Interviewer: The binder covers a patch of strands and loops, with a helix at its edge, on the bacterial small ribosomal subunit protein uS4. The target sequence is MLLQLLESRLDNVIYRMGFGSTRAEARQLVSHKAVTVNGQVVNIPSYQVKAGDVVAVREKAKKQVRIQEALGLAAQIGFPGWVSVDTAKMEGIFKNMPDRSELSGDINEQLVVEFYSK

The starting design, a minibinder, is SNELYRTMRIMKRTYREVIEEARDEEYVAMVRNMLRNLQLFERRIRKGEEEGEGDDDESPAAVARRSVGTILRVMMEDKILRRKFLRLAQ

Modelled complex:
Amino acid sequence: MLLQLLESRLDNVIYRMGFGSTRAEARQLVSHKAVTVNGQVVNIPSYQVKAGDVVAVREKAKKQVRIQEALGLAAQIGFPGWVSVDTAKMEGIFKNMPDRSELSGDINEQLVVEFYSK
Amino acid sequence: SNELYRTMRIMKRTYREVIEEARDEEYVAMVRNMLRNLQLFERRIRKGEEEGEGDDDESPAAVARRSVGTILRVMMEDKILRRKFLRLAQ
Repeated sequence: MLLQLLESRLDNVIYRMGFGSTRAEARQLVSHKAVTVNGQVVNIPSYQVKAGDVVAVREKAKKQVRIQEALGLAAQIGFPGWVSVDTAKMEGIFKNMPDRSELSGDINEQLVVEFYSK
Repeated sequence: SNELYRTMRIMKRTYREVIEEARDEEYVAMVRNMLRNLQLFERRIRKGEEEGEGDDDESPAAVARRSVGTILRVMMEDKILRRKFLRLAQ
């Protein structure tokens, strides 16, 4: 429950979609108005993304080299099963809350909670 | 009319039928939200046509057209939605 709520934060969704190479970089992208949810700019990192929401990098932010590099690496590694990402368009859909078993092998829950609890 | 509007009509019909038939509450909630977002994007596309928007790739209509494409891609990845969509498109 708590970890699922953290995974649905916009800043974490941006990270999982590969638009930022770290959670901190993804949070900065959100705060600097580089992303949209369903076509509207959202600059609140703790914004709760709903299943079925379309999350995208704004057109004028797509030329940032850091986003291009992060996405290239993420495409090679693969994306989590609860997102679907179109790398050419730099947008994706948050499909569902991950269940705990999908997260436990790849993430330290306590470190993530500490990061977002500041 | 053009293929985009025909496709959006079939997508909306697909979502509505799945909402009526599916039992999983979380899945239905996701599908309802996708339908709501598709309707929002359709309005933006129609408004852009009424106002003569055409060239700005950051206009609300241009963004909405790209997002409809992403929604369709995700629909085709979902076994339930894909099957219904293809049957309705025949």

How do they meet?

Designer: The binder's second and third helices lie across the patch, and the loop between them reaches the charged edge. All structures and shifts in binding here are computed, with nothing measured.

Interviewer: What happens when the binder's Asn33 goes to Val, Leu40 to Tyr and Glu77 to Pro?

Designer: Predicted affinity decreases sharply, and no reliable pose emerges. In the parent, Asn33 in helix 2 hydrogen bonds to the target's Asp53 and Ala51 backbone, Leu40 grazes its Asn38, and Glu77 in helix 3 bonds to its Ser84. Valine and proline side chains cannot make those bonds.

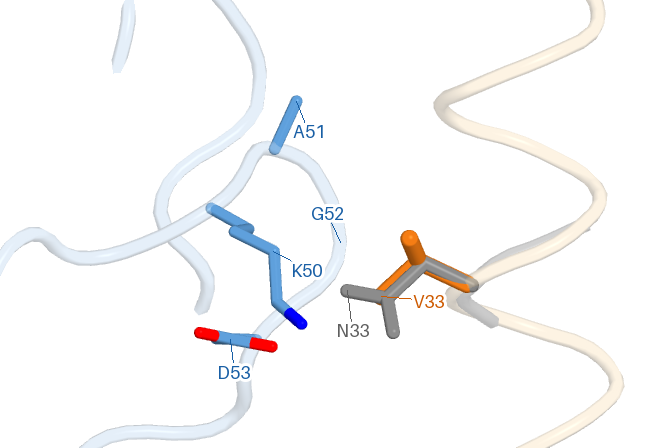
Asn33 to Val, overlaid on the parent's pose near target Ala51 and Asp53, with the old side chain gray, the new orange and target residues blue. Dashes in these pictures mark polar contacts in a single prediction; some don't hold up in repeat predictions, and the text doesn't count them.

Interviewer: And Asn33 to Met, Thr70 to Glu and Glu77 to Thr?

Designer: This mutant is expected to be a much weaker binder, with its placement uncertain. Thr70 in helix 3 normally hydrogen bonds to the target's Glu91 and rests against its Ile93. Glutamate could repel Glu91, though the bonds from positions 33 and 77 are also at stake.

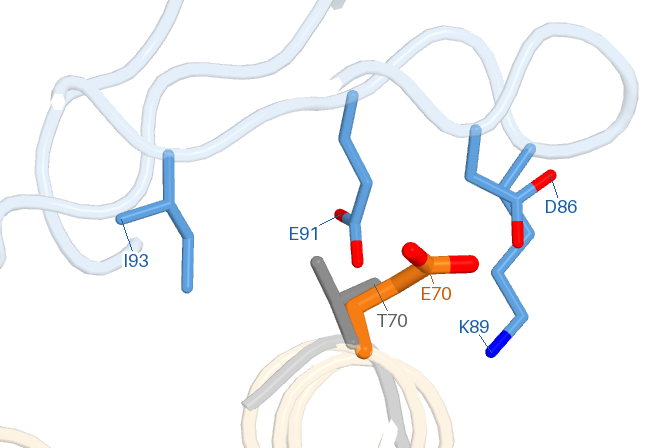
Thr70 to Glu, overlaid on the parent's pose near target Glu91 and Ile93.

Interviewer: What about Asn37 to Tyr, Glu58 to Leu and Val74 to Tyr?

Designer: Predicted binding is greatly reduced. The parent's Asn37 bonds to the target's Asn38 and Gly52 backbone, its loop residue Glu58 to the target's Lys60 backbone, and Val74 touches the target's Ile93. Two bulky rings may not fit, but there is no dependable pose to check.

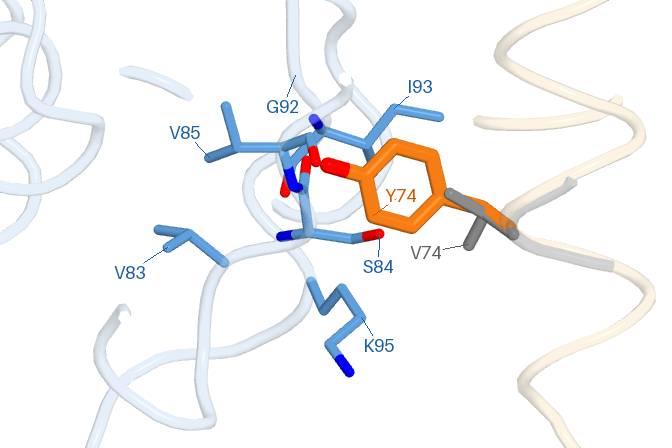
Val74 to Tyr, overlaid on the parent's pose near target Ser84 and Ile93.

Interviewer: Asn33 to Tyr, with Val74 to Ala?

Designer: The pair is predicted to weaken binding severely, leaving the docking unresolved. Tyrosine may be too large for asparagine's bonds to target Ala51 and Asp53, while alanine offers less surface to Ile93.

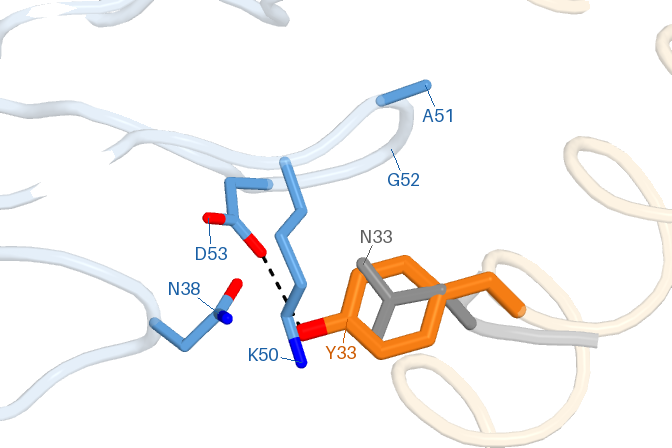
Asn33 to Tyr near target Ala51 and Asp53.

Interviewer: How about Met34 to Ile, Leu40 to Ile and Phe41 to Ala, all in helix 2?

Designer: Predicted affinity decreases steeply, with no convincing complex. In the parent, Met34 lies against the target's Gly52, and Phe41 covers its Asn38 and Val54. Removing the ring plausibly leaves a gap, though the branched isoleucines could also disturb the helix.

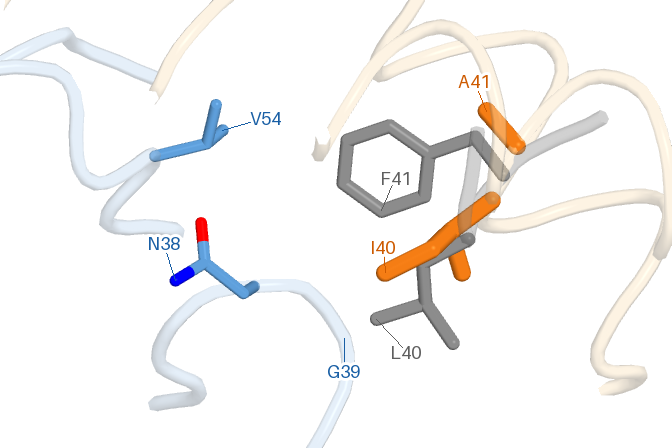
Phe41 to Ala and Leu40 to Ile near target Asn38 and Val54.

Interviewer: What does Arg44 to Pro do alone?

Designer: It is predicted to weaken binding greatly, and the binder finds no clear position. Arg44 hydrogen bonds to the backbone of the target's Asn38. Proline cannot supply that bond and may distort helix 2, so either effect could be responsible.

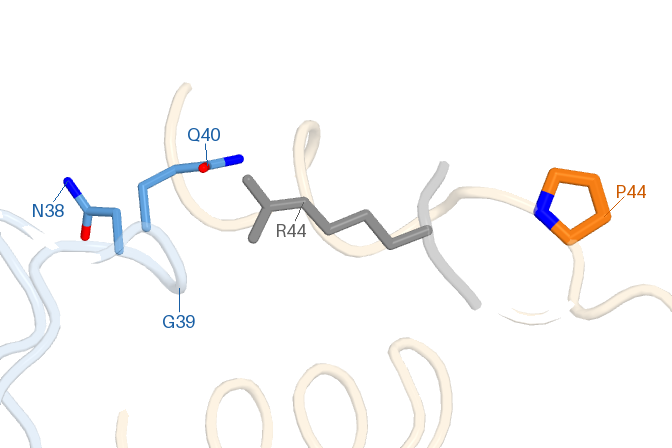
Arg44 to Pro, overlaid on the parent's pose near target Asn38 and Gly39.

Interviewer: Then Phe41 to Leu, Arg44 to Leu and Glu58 to Tyr?

Designer: We expect a far weaker binder, without a trustworthy pose. Leucine suits helices, but it offers the target's Val54 and Asn38 less surface than Phe41 and cannot replace Arg44's bond. Tyrosine also removes an acid beside the target's Lys60. Their shares can't be separated.

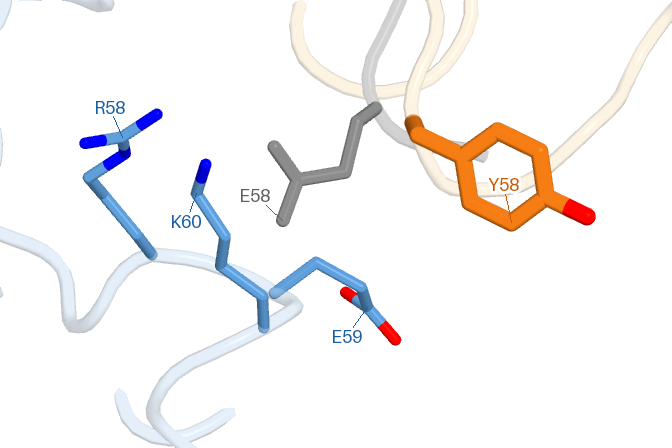
Glu58 to Tyr, overlaid on the parent's pose near target Arg58, Glu59 and Lys60.

Interviewer: And just Asn37 to Ser?

Designer: Predicted binding is heavily reduced, and the pose becomes uncertain. Asparagine's amide in helix 2 bridges the target's Asn38 and Gly52 backbone. Serine is polar too, but probably too short to reach both, which suggests that geometry matters here.

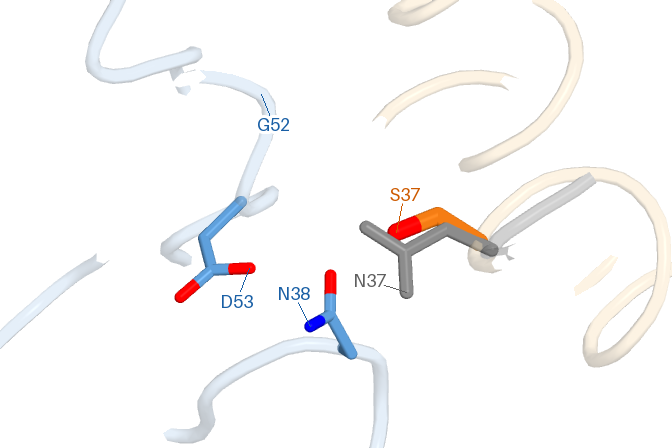
Asn37 to Ser, overlaid on the parent's pose near target Asn38 and Gly52.

Interviewer: What of Asn37 to Thr, Glu58 to Asp and Arg66 to Ile?

Designer: Predicted affinity decreases by a wide margin, with no settled docking. Threonine lacks the bridging amide, aspartate shortens the reach toward target Lys60, and isoleucine cannot keep the salt bridge from Arg66 in helix 3 to the target's Glu59.

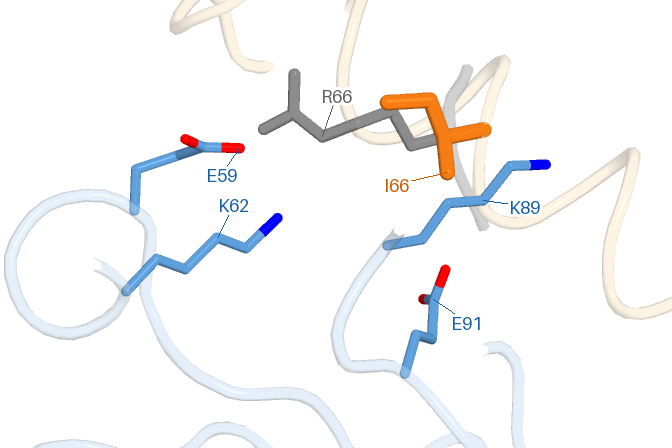
Arg66 to Ile near target Glu59 and Lys62.

Interviewer: Suppose Arg66 goes to Lys.

Designer: Predicted binding is essentially unchanged, so the parent stays. Like arginine, lysine forms a salt bridge with the target's Glu59 while sitting near its like-charged Lys62. Either long, positive side chain seems to serve.

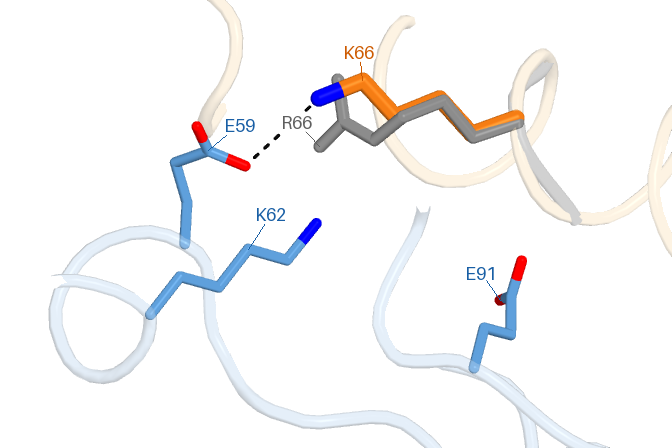
Arg66 to Lys near target Glu59 and Lys62.

Interviewer: Met34 to Leu, together with Ile71 to Leu?

Designer: This is expected to be a much weaker binder, and its placement is unreliable. The parent's Met34 meets target Gly52, and Ile71 in helix 3 meets target Val54. Both changes keep the hydrophobic character, so shape may be the difficulty, at either position.

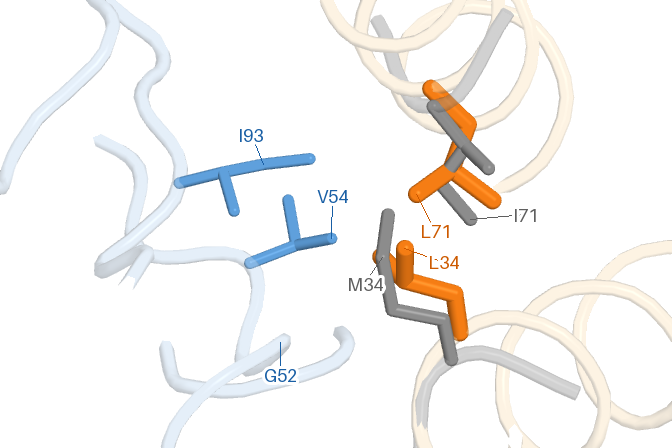
Ile71 to Leu and Met34 to Leu near target Gly52, Val54 and Ile93.

Interviewer: And Met30 to Tyr with Ser67 to Glu?

Designer: They are predicted to weaken binding substantially, yielding no credible pose. Met30 in helix 2 rests on the target's Ala51, where a rigid ring may fit poorly. Ser67 in helix 3 brushes the target's Val54 and Glu91, so glutamate could bring crowding or repulsion.

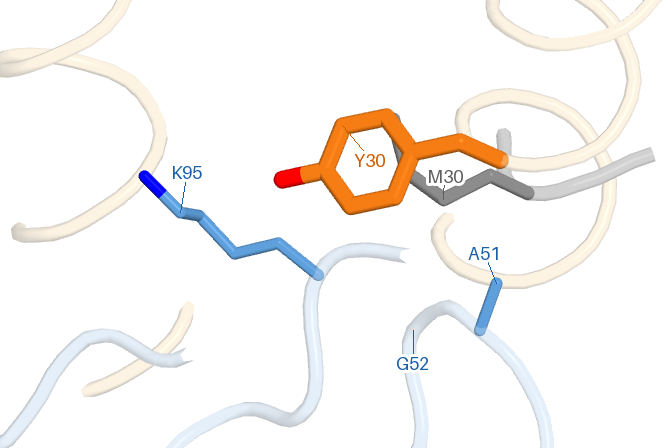
Met30 to Tyr near target Ala51 and Lys95.

Interviewer: What about Glu26 to Ala, Asp57 to Glu and Arg73 to Met?

Designer: Predicted affinity increases greatly, and this mutant becomes the parent. In helix 3, Arg73 had a salt bridge and packing with the target's Asp86. Methionine gives up the bridge but lies against both Asp86 and Ser84, so a flexible, nonpolar chain may suit this strand. Loop residue 57 still touches the like-charged target Glu59, and position 26 in helix 2 has no steady contact before or after. No one change can take the credit.

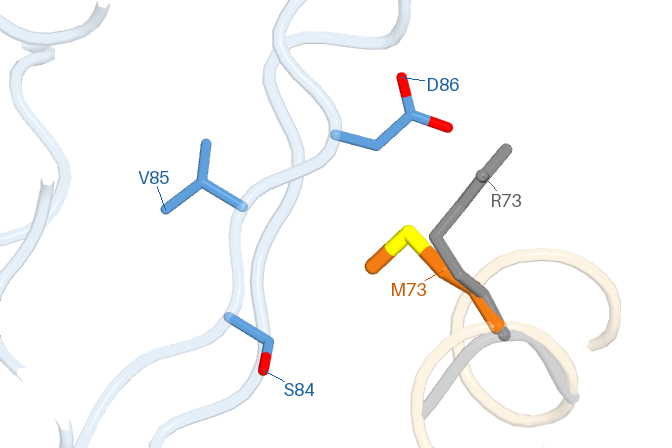
Arg73 to Met near target Ser84, Val85 and Asp86.

Interviewer: From there, Met30 to Gln, Arg66 to Asp and Glu77 to Pro?

Designer: Predicted binding is sharply reduced, with the arrangement left in doubt. Aspartate would face the target's Glu59 with the same charge, replacing a salt bridge. Glutamine is a more polar neighbor for its Ala51, and proline forfeits the bond to its Ser84.

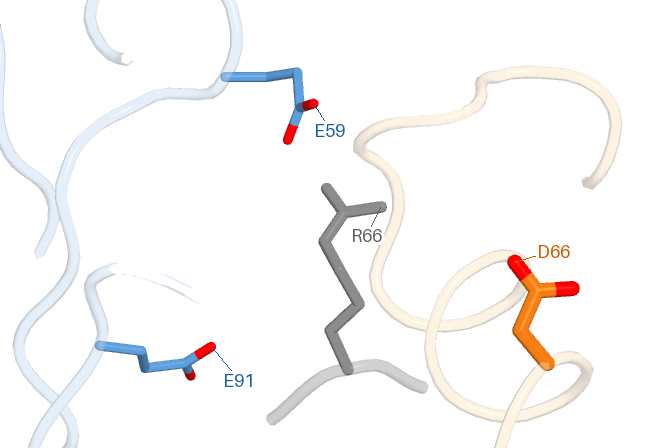
Arg66 to Asp, overlaid on the parent's pose near target Glu59 and Glu91.

Interviewer: What does Ala64 to Gly do?

Designer: Predicted binding is improved, and the change is kept. Neither residue at this helix 3 position touches the target steadily. Elsewhere, the binder's Met34 gains contact with target Ile93, and its Glu58 gains a salt bridge with target Arg58. Glycine may let the helix settle differently, but the contacts don't establish how.

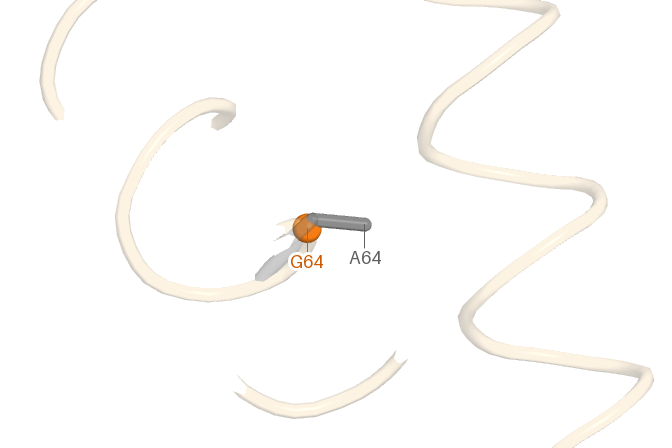
Ala64 to Gly, with no target residue close enough to be drawn.

Interviewer: And Ile71 to Gln with Lys79 to Pro?

Designer: The mutant is expected to be a stronger binder, and both changes carry forward. Ile71 touched the target's Val54, whereas glutamine lies against its Ile93. Position 79 in helix 4 has no steady contact either way.

Elsewhere, the binder's Ala26 gains a backbone hydrogen bond with target Asn96, Met30 reaches target Lys95, and Asn37 bonds to target Asp53. Met34 loses its contact with Ile93, and the binder's Ser67 loses a bond to Glu91. That suggests a small resettling, which either change could cause.

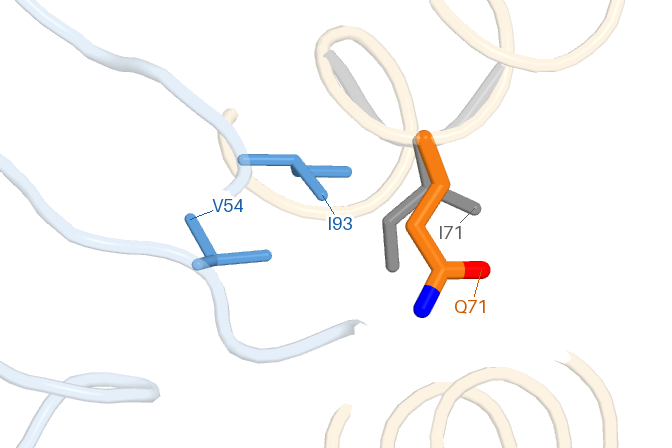
Ile71 to Gln near target Val54 and Ile93.

Interviewer: Which design comes out best overall?

Designer: That one, combining Glu26 to Ala, Asp57 to Glu, Ala64 to Gly, Ile71 to Gln, Arg73 to Met and Lys79 to Pro. Its interface is confidently modelled, and its predicted binding is greatly improved over the start. Its sequence is SNELYRTMRIMKRTYREVIEEARDEAYVAMVRNMLRNLQLFERRIRKGEEEGEGDDEESPAAVGRRSVGTQLMVMMEDPILRRKFLRLAQ

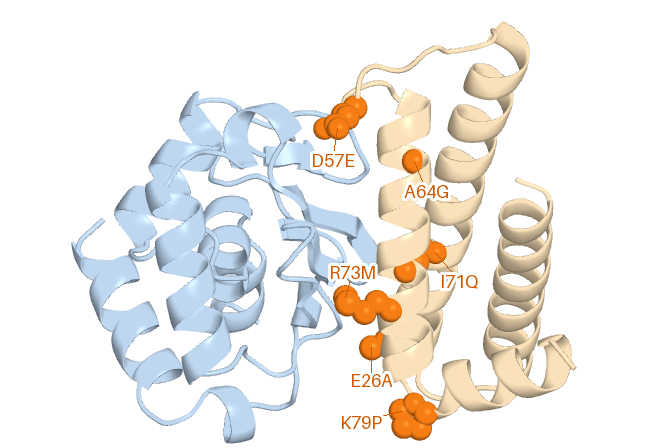
The final complex, with the target pale blue, the binder pale orange and side chains that differ from the start as orange spheres.

Interviewer: So what does this target want from a binder?

Designer: The predictions favor well-placed hydrogen bonds from helix 2: Asn37 to the target's Asn38, Gly52 and Asp53, Asn33 to its Ala51 and Asp53, and Arg44 to its Asn38 backbone. Nonpolar Met30, Met34 and Phe41 pack alongside.

From helix 3, they favor Thr70, Gln71 and Val74 around the target's Ile93, Met73 along its Ser84 to Asp86, and Glu77 bonding to Ser84. At the charged edge, they favor arginine or lysine at binder position 66 facing target Glu59, and the binder's Glu58 beside target Arg58 and Lys60.

The clearest things to avoid are shortening Asn37 and putting proline at 44. More tentatively, since these changes came in groups, the predictions disfavor new acids at 66, 67 or 70, bulky rings at 30, 33 or 74, and anything smaller than phenylalanine at 41.